# An antibody against a bacterial YCII-related domain

The target was a bacterial YCII-related domain-containing protein, or possibly one domain of it. The antibody's site covered a loop running from a strand into a helix, a second loop carrying arginine and proline, and nearby acidic strand residues.

Target sequence: MFIISLNYIKAIGEIEAHIDAHNDFLNKYYADRKFLISGRKNPRTGGIIIAQNATIEEIKEIIKEDPFHQYEVAEYEITEFLPTKFNADLKTILQAL

Starting antibody Fv: VH: EVQLVESGGGVVQPGRSLRLSCAASGFTFSSYFMHWVRQAPGRGLEWVAVITRKGRTTHYVDSVKGRFTISRDNSKNTLYLQMNSLRAEDTAVYFCASEEIEDDYTKLYWGQGTLVTVSS VL: DIQMTQSPSSLSASVGDRVTITCRASQSVNKYLNWYQQKPGKAPNLLIFAASKLESGVPSRFSGSGSGTEFTLTISSLQPEDFAAYYCLQLYKYPFTFGQGTRLEIK

Here is the predicted structure of the unmutated complex.
Amino acid sequence: MFIISLNYIKAIGEIEAHIDAHNDFLNKYYADRKFLISGRKNPRTGGIIIAQNATIEEIKEIIKEDPFHQYEVAEYEITEFLPTKFNADLKTILQAL
Amino acid sequence: EVQLVESGGGVVQPGRSLRLSCAASGFTFSSYFMHWVRQAPGRGLEWVAVITRKGRTTHYVDSVKGRFTISRDNSKNTLYLQMNSLRAEDTAVYFCASEEIEDDYTKLYWGQGTLVTVSS
Amino acid sequence: DIQMTQSPSSLSASVGDRVTITCRASQSVNKYLNWYQQKPGKAPNLLIFAASKLESGVPSRFSGSGSGTEFTLTISSLQPEDFAAYYCLQLYKYPFTFGQGTRLEIK
């Protein structure tokens, strides 16, 4: 499982110019069951994507499809972790994905 | 509170170099985008450059590209502006600014400025 | 680059007057517009951020309105300390750009 941390490196207008295409990218990988949850950081310095069902090499390739990567408006940090504890309801949902 | 203190201004001849420093205190320096803004005598304000929190990405106004380099040392809470190949039109008060970004807004907090005069 | 056109360039007014300063952007900056006040020999001070939000410690006689391309700073009843230069700043895209300024002078 991966935490993908995005940090904005351009002004907000450059981010907003690509946000619809970025959302289309997210929807593609939600539909492929690779992305579980995503959202803005608070304060709005970037975003977080939680991903699974991929190798680190696959995650690196997926990131290149992100308009925020293609237009260089964000930088990315990837943390892999191995889940060992779960909320009981969440474990059932994750196993079905 | 946010305090920004610029230094390194002075009088120099065209074609020479200067390095400005900005000492920051009262906030977590490494969490902020940092900017330089200048004001020429009898003119308005002009944004010059920005550097990201970790210092990996920079942007410049076109008139200074290739001549000015913005940098930061987060261990020293210090912002720098290296100004090479100075021209008379670079004469200005140079302000250091920190950028606070929140969900729906951006603010700049300013230092008091340091004067750079480029003349023969 | 986004051009910011500020009007008027200078304005004479009396204590107690209501003043309006306008700023127009060459393309939308959404709400990412700040207003600054600058007194001679001093750094600019933030008055208004996000087009309409009052900075902490700024008197309530200052107000901002607008979004997109047209913005207004209003001072409802001028005080002696309000005679200064005023600047709008767009923070939407790099390069950040200022209006050319408005000098508010005593009549």

Residues marked HC or LC belong to the antibody's heavy or light chain, numbered sequentially along each; unmarked residues belong to the target. All structures and binding effects here were computed, and none is an experimental measurement.

At the start, the heavy chain surrounded Ile9 and formed salt bridges to Arg40 and Glu77, while the light chain lay along the stretch from Lys10 to Glu16.

## Around Ile9 and the following helix

The first step, LC Tyr94Phe in CDR-L3, raised computed binding and became the current lead. Both rings packed against Lys10 and Ala11, suggesting that the hydroxyl was dispensable on this surface. Elsewhere, HC Ile101 and HC Asp103 gained contact with Arg44, and LC Tyr32 packed against Glu16.

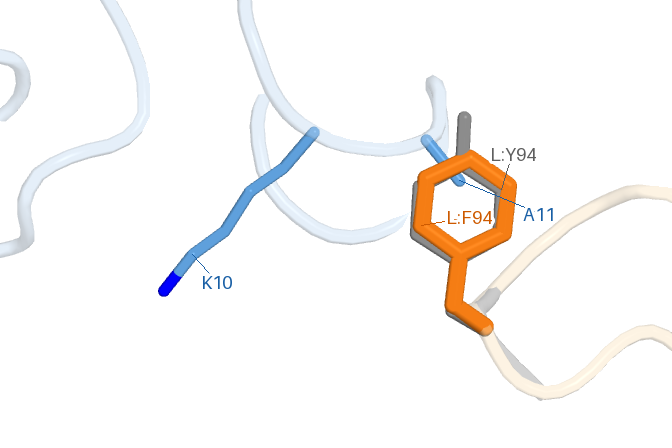
LC Tyr94Phe beside Lys10 and Ala11, with the old side chain gray, the new one orange and target residues blue. Dashes in these pictures mark polar contacts in a single prediction; some don't hold up in repeat predictions, and the text doesn't count them.

HC Thr57Tyr, in CDR-H2, left computed binding about level and was not kept. The threonine had only grazed Ile9 in the current lead, and the tyrosine packed against it. However, LC Lys93 lost a salt bridge to Glu14, which may have offset that gain.

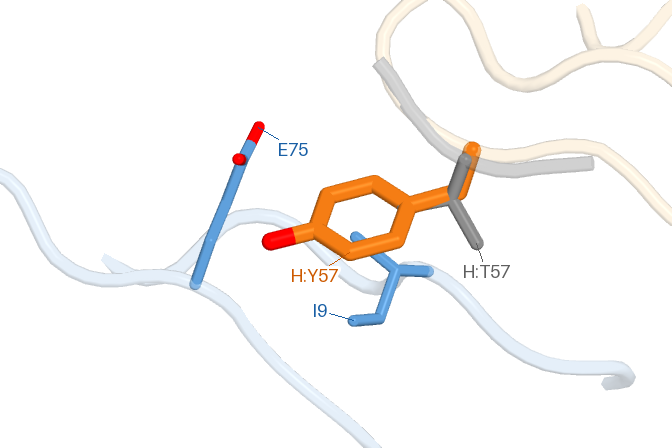
HC Thr57Tyr with Ile9 and Glu75.

With LC Phe94Trp, computed binding again held steady, so phenylalanine stayed. The larger ring covered the same Lys10 and Ala11, apparently fitting without adding anything useful.

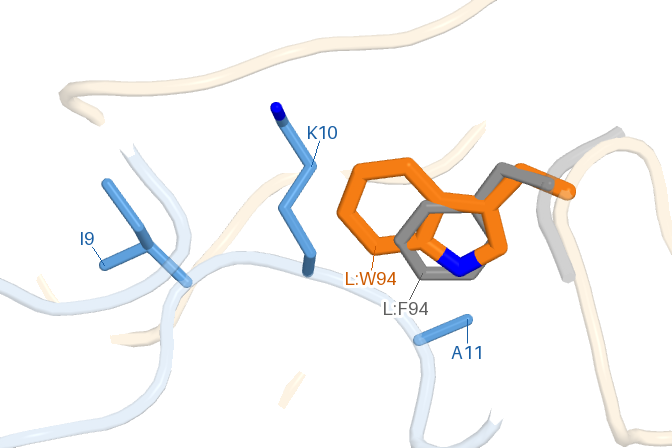
LC Phe94Trp with Ile9, Lys10 and Ala11.

Next door, LC Lys93Leu sent computed binding up and was carried forward. Lysine had packed on Gly13 and paired with Glu14; leucine packed against both. An exposed salt bridge often earns little in water, so nonpolar cover may have served better. HC Ile101 also reached Pro43, and HC Asp104 gained a salt bridge to Arg40 and packing on Arg44. Meanwhile, HC Asp103 lost its hydrogen bond to Arg44, and LC Tyr32 let go of Glu16.

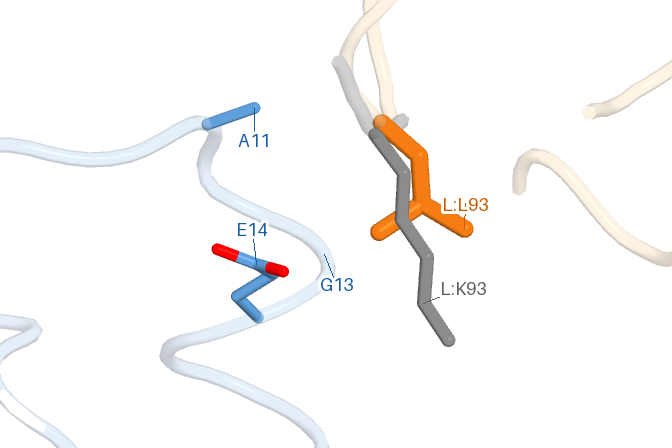
LC Lys93Leu with Ala11, Gly13 and Glu14.

## CDR-H2 and the target's strands

HC Thr52Leu drove computed binding sharply down and was discarded. Threonine had rested against Ile9, whereas the leucine variant could not be placed reliably on the target. The longer side chain may have crowded this spot.

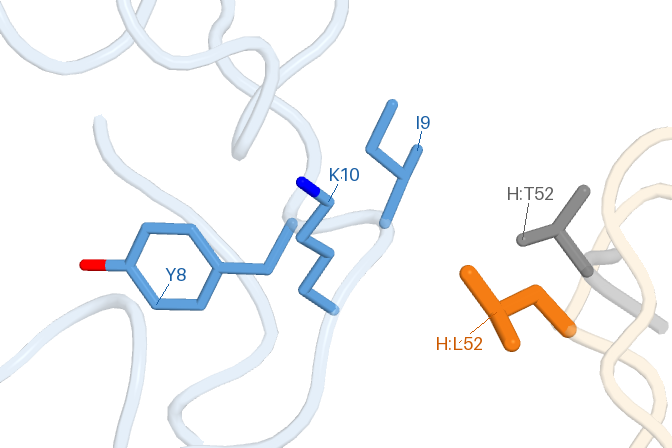
HC Thr52Leu with Tyr8, Ile9 and Lys10.

Computed binding went up with HC Thr52Ser, which became the current lead. Serine still touched Ile9. HC Phe33 now packed on Tyr8, and HC Thr57 both packed on Ile9 and hydrogen-bonded to its backbone. Together with the leucine result, this suggested that a small residue let its neighbors settle closer.

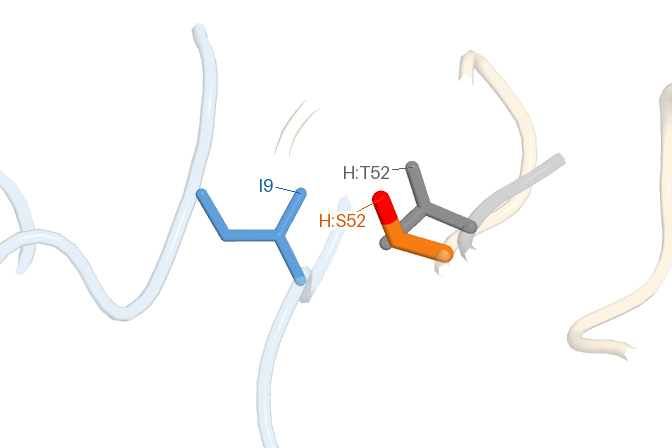
HC Thr52Ser beside Ile9.

In this new setting, HC Thr57Tyr made little difference to computed binding and was set aside. The ring traded the backbone hydrogen bond for packing across Ile9 and Lys10, while HC Phe33 lost Tyr8 and HC Ser52 lost Ile9. Gains and losses seemed to cancel.

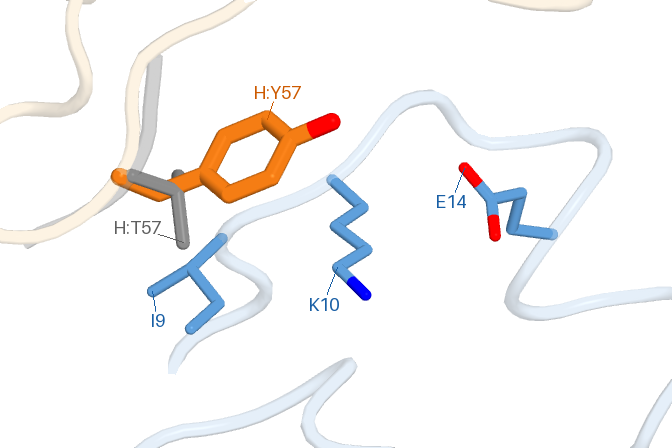
HC Thr57Tyr with Ile9, Lys10 and Glu14.

The next step combined HC Lys54Arg, HC Thr57Ser and LC Asn30Ser. Computed binding rose, and all three were kept. The salt bridge from HC position 54 moved from Glu77 to Glu75, a suitable partner for arginine's broad charged tip. HC Ser57 preserved both the packing on Ile9 and the backbone hydrogen bond. In CDR-L1, LC Asn30 had brushed Glu16, while the serine made no lasting contact. No single substitution could be given the credit.

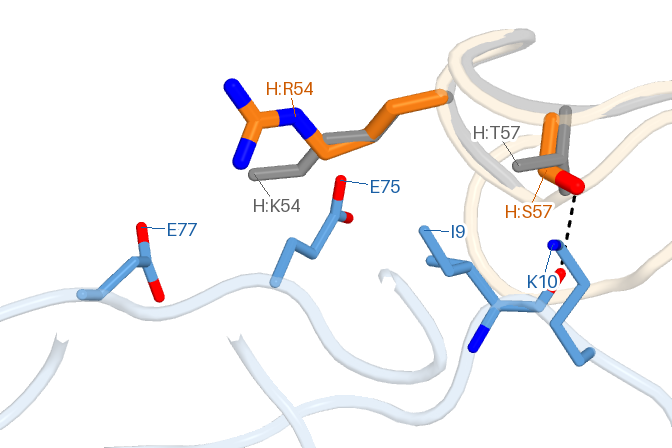
HC Thr57Ser and HC Lys54Arg with Ile9, Lys10, Glu75 and Glu77.

## The Arg44 loop and the Tyr8 strand

HC Asp103Leu, in CDR-H3, brought computed binding steeply down and was dropped. In the current lead, the aspartate's backbone hydrogen-bonded to the backbone of Arg44; with leucine, no dependable complex emerged. Leucine has the same backbone groups, so that contact alone did not explain the loss.

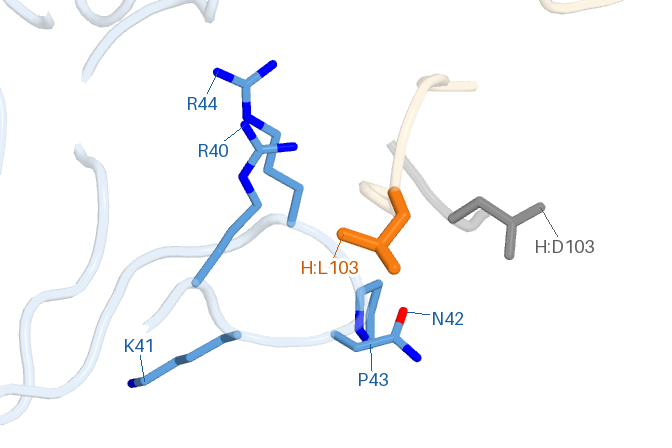
HC Asp103Leu laid onto the earlier design's pose, with the target stretch from Arg40 to Arg44.

Computed binding also fell a long way with HC Phe33Val, in CDR-H1, and the current lead stood. Phenylalanine had covered Tyr8 and Ile9, but valine was apparently too short to hold either. HC Arg56 lost its packing on Ile9, and the bond between HC Asp103 and Arg44 disappeared.

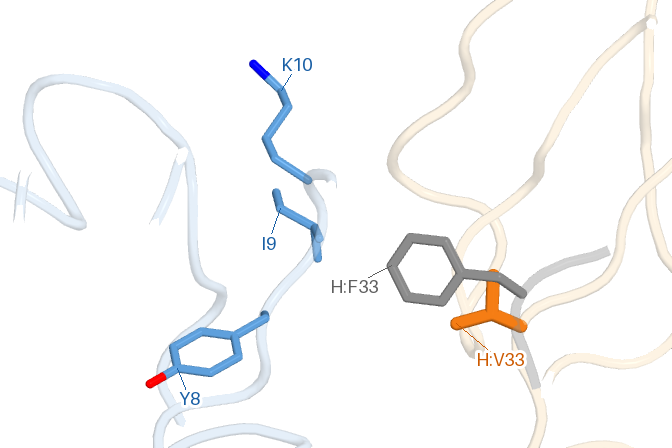
HC Phe33Val with Tyr8, Ile9 and Lys10.

## CDR-L3 along the helix

LC Leu91Gly lowered computed binding greatly and was not retained. Both residues hardly reached Ile12, yet the antibody shifted on the target. LC Tyr92 lost its packing on Ile12, and HC Asp103 and HC Asp104 lost contacts with Arg44. The leucine probably supported the antibody's own loops, a job that flexible glycine would do poorly.

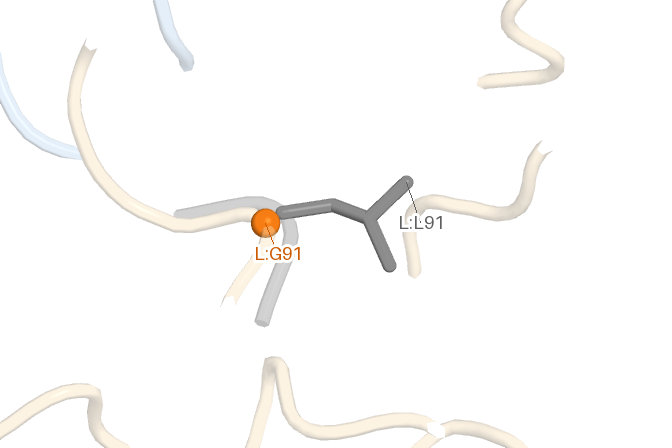
LC Leu91Gly, with no target residue near enough to be drawn.

Together, HC Arg54His, LC Leu91Asp and LC Tyr92Arg took computed binding far down, and none was kept. Histidine only skimmed Glu75, forfeiting the salt bridge, while aspartate, like leucine, scarcely met Ile12. LC Arg92 retained the packing and backbone hydrogen bond at Gly13 but lost tyrosine's contacts with Ile12 and Glu16. LC Tyr32 picked up Glu16, although LC Leu93 lost Glu14 and HC Asp103 lost Arg44. Any of the three substitutions could have contributed.

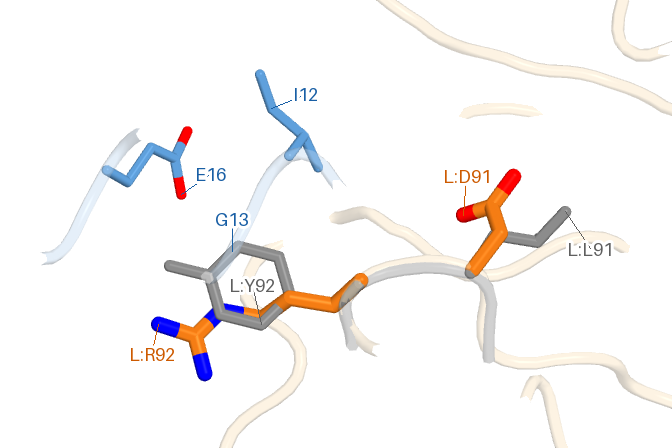
LC Tyr92Arg and LC Leu91Asp with Ile12, Gly13 and Glu16.

LC Phe94Leu produced a large drop in computed binding, so phenylalanine remained. Leucine held Ala11 but no longer reached Lys10. LC Phe96 gained contact with Ala11, while LC Leu93 slipped off Glu14. Since tyrosine, phenylalanine and tryptophan had all spanned Lys10 and Ala11, a flat aromatic face seemed to matter here.

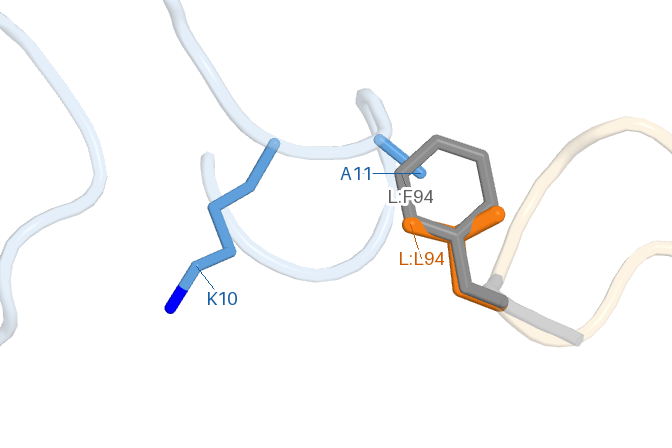
LC Phe94Leu beside Lys10 and Ala11.

## CDR-H3 beside Arg40 and Arg44

HC Asp103His left computed binding essentially unchanged, and the current lead stayed. Histidine maintained the backbone hydrogen bond with Arg44. A negative charge therefore appeared unnecessary, and the contrast with leucine hinted that polarity helped.

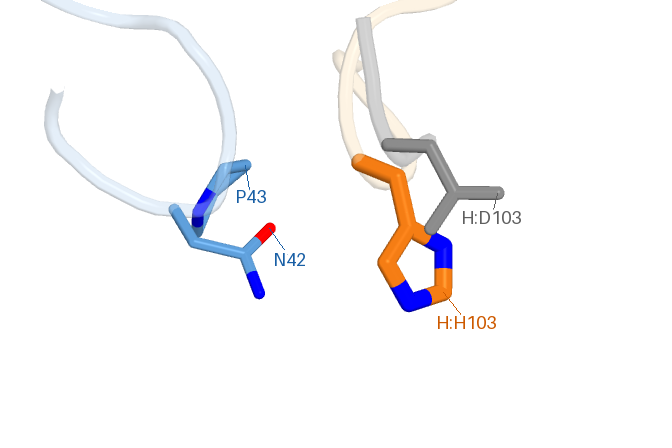
HC Asp103His with Asn42 and Pro43.

Computed binding went down heavily with HC Arg54Ser, HC Asp103Tyr and HC Asp104Ser, and this variant was discarded. It had no trustworthy placement on the target. The substitutions removed the charges that had paired HC Arg54 with Glu75 and HC Asp104 with Arg40, and altered the residue bonded to Arg44's backbone. Losing both salt bridges was a plausible cause, but the effects could not be separated.

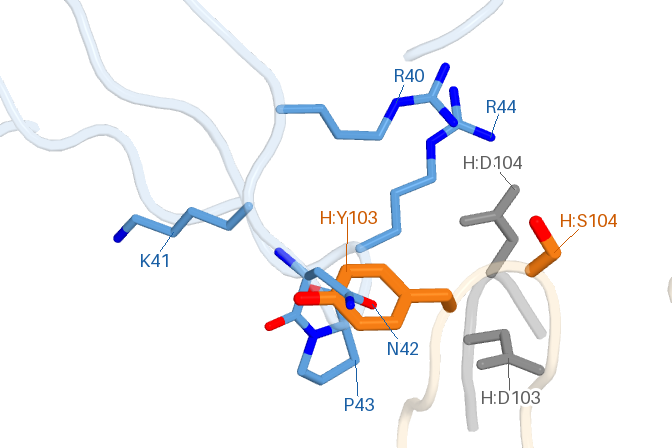
HC Asp103Tyr and HC Asp104Ser laid onto the earlier design's pose, with the target stretch from Arg40 to Arg44.

## The complete interface

The best design carried HC Thr52Ser, HC Lys54Arg, HC Thr57Ser, LC Asn30Ser, LC Lys93Leu and LC Tyr94Phe. Its computed binding was far above that of the start, and its interface was predicted with moderate confidence.

Final sequence: VH: EVQLVESGGGVVQPGRSLRLSCAASGFTFSSYFMHWVRQAPGRGLEWVAVISRRGRSTHYVDSVKGRFTISRDNSKNTLYLQMNSLRAEDTAVYFCASEEIEDDYTKLYWGQGTLVTVSS VL: DIQMTQSPSSLSASVGDRVTITCRASQSVSKYLNWYQQKPGKAPNLLIFAASKLESGVPSRFSGSGSGTEFTLTISSLQPEDFAAYYCLQLYLFPFTFGQGTRLEIK

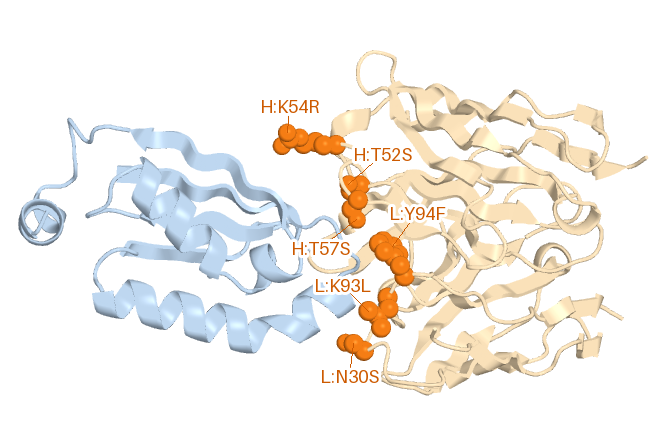
The final complex, with the target pale blue, the antibody pale orange and side chains that differ from the start as orange spheres.

## What this target wants from a binder

The predictions favored aromatic cover on the Tyr8 to Ala11 stretch: HC Phe33 over Tyr8 and Ile9, and phenylalanine or tryptophan at LC position 94 over Lys10 and Ala11. Beside Ile9, they preferred a small serine at HC position 52, while tyrosine at HC position 57 offered no advantage over threonine. Along the helix, they favored LC Leu93 against Gly13 and Glu14, with LC Leu91 as likely structural support.

The best model also used LC Tyr92 across Ile12, Gly13 and Glu16, HC Arg54 against Glu75, and HC Asp104 against Arg40, although none of these was tested alone. Next to Arg44, either aspartate or histidine suited HC position 103.

The predictions argued against leucine at HC positions 52 and 103, replacing the rings at HC position 33 or LC position 94 with smaller aliphatic residues, and glycine at LC position 91, even though that position hardly touched the target.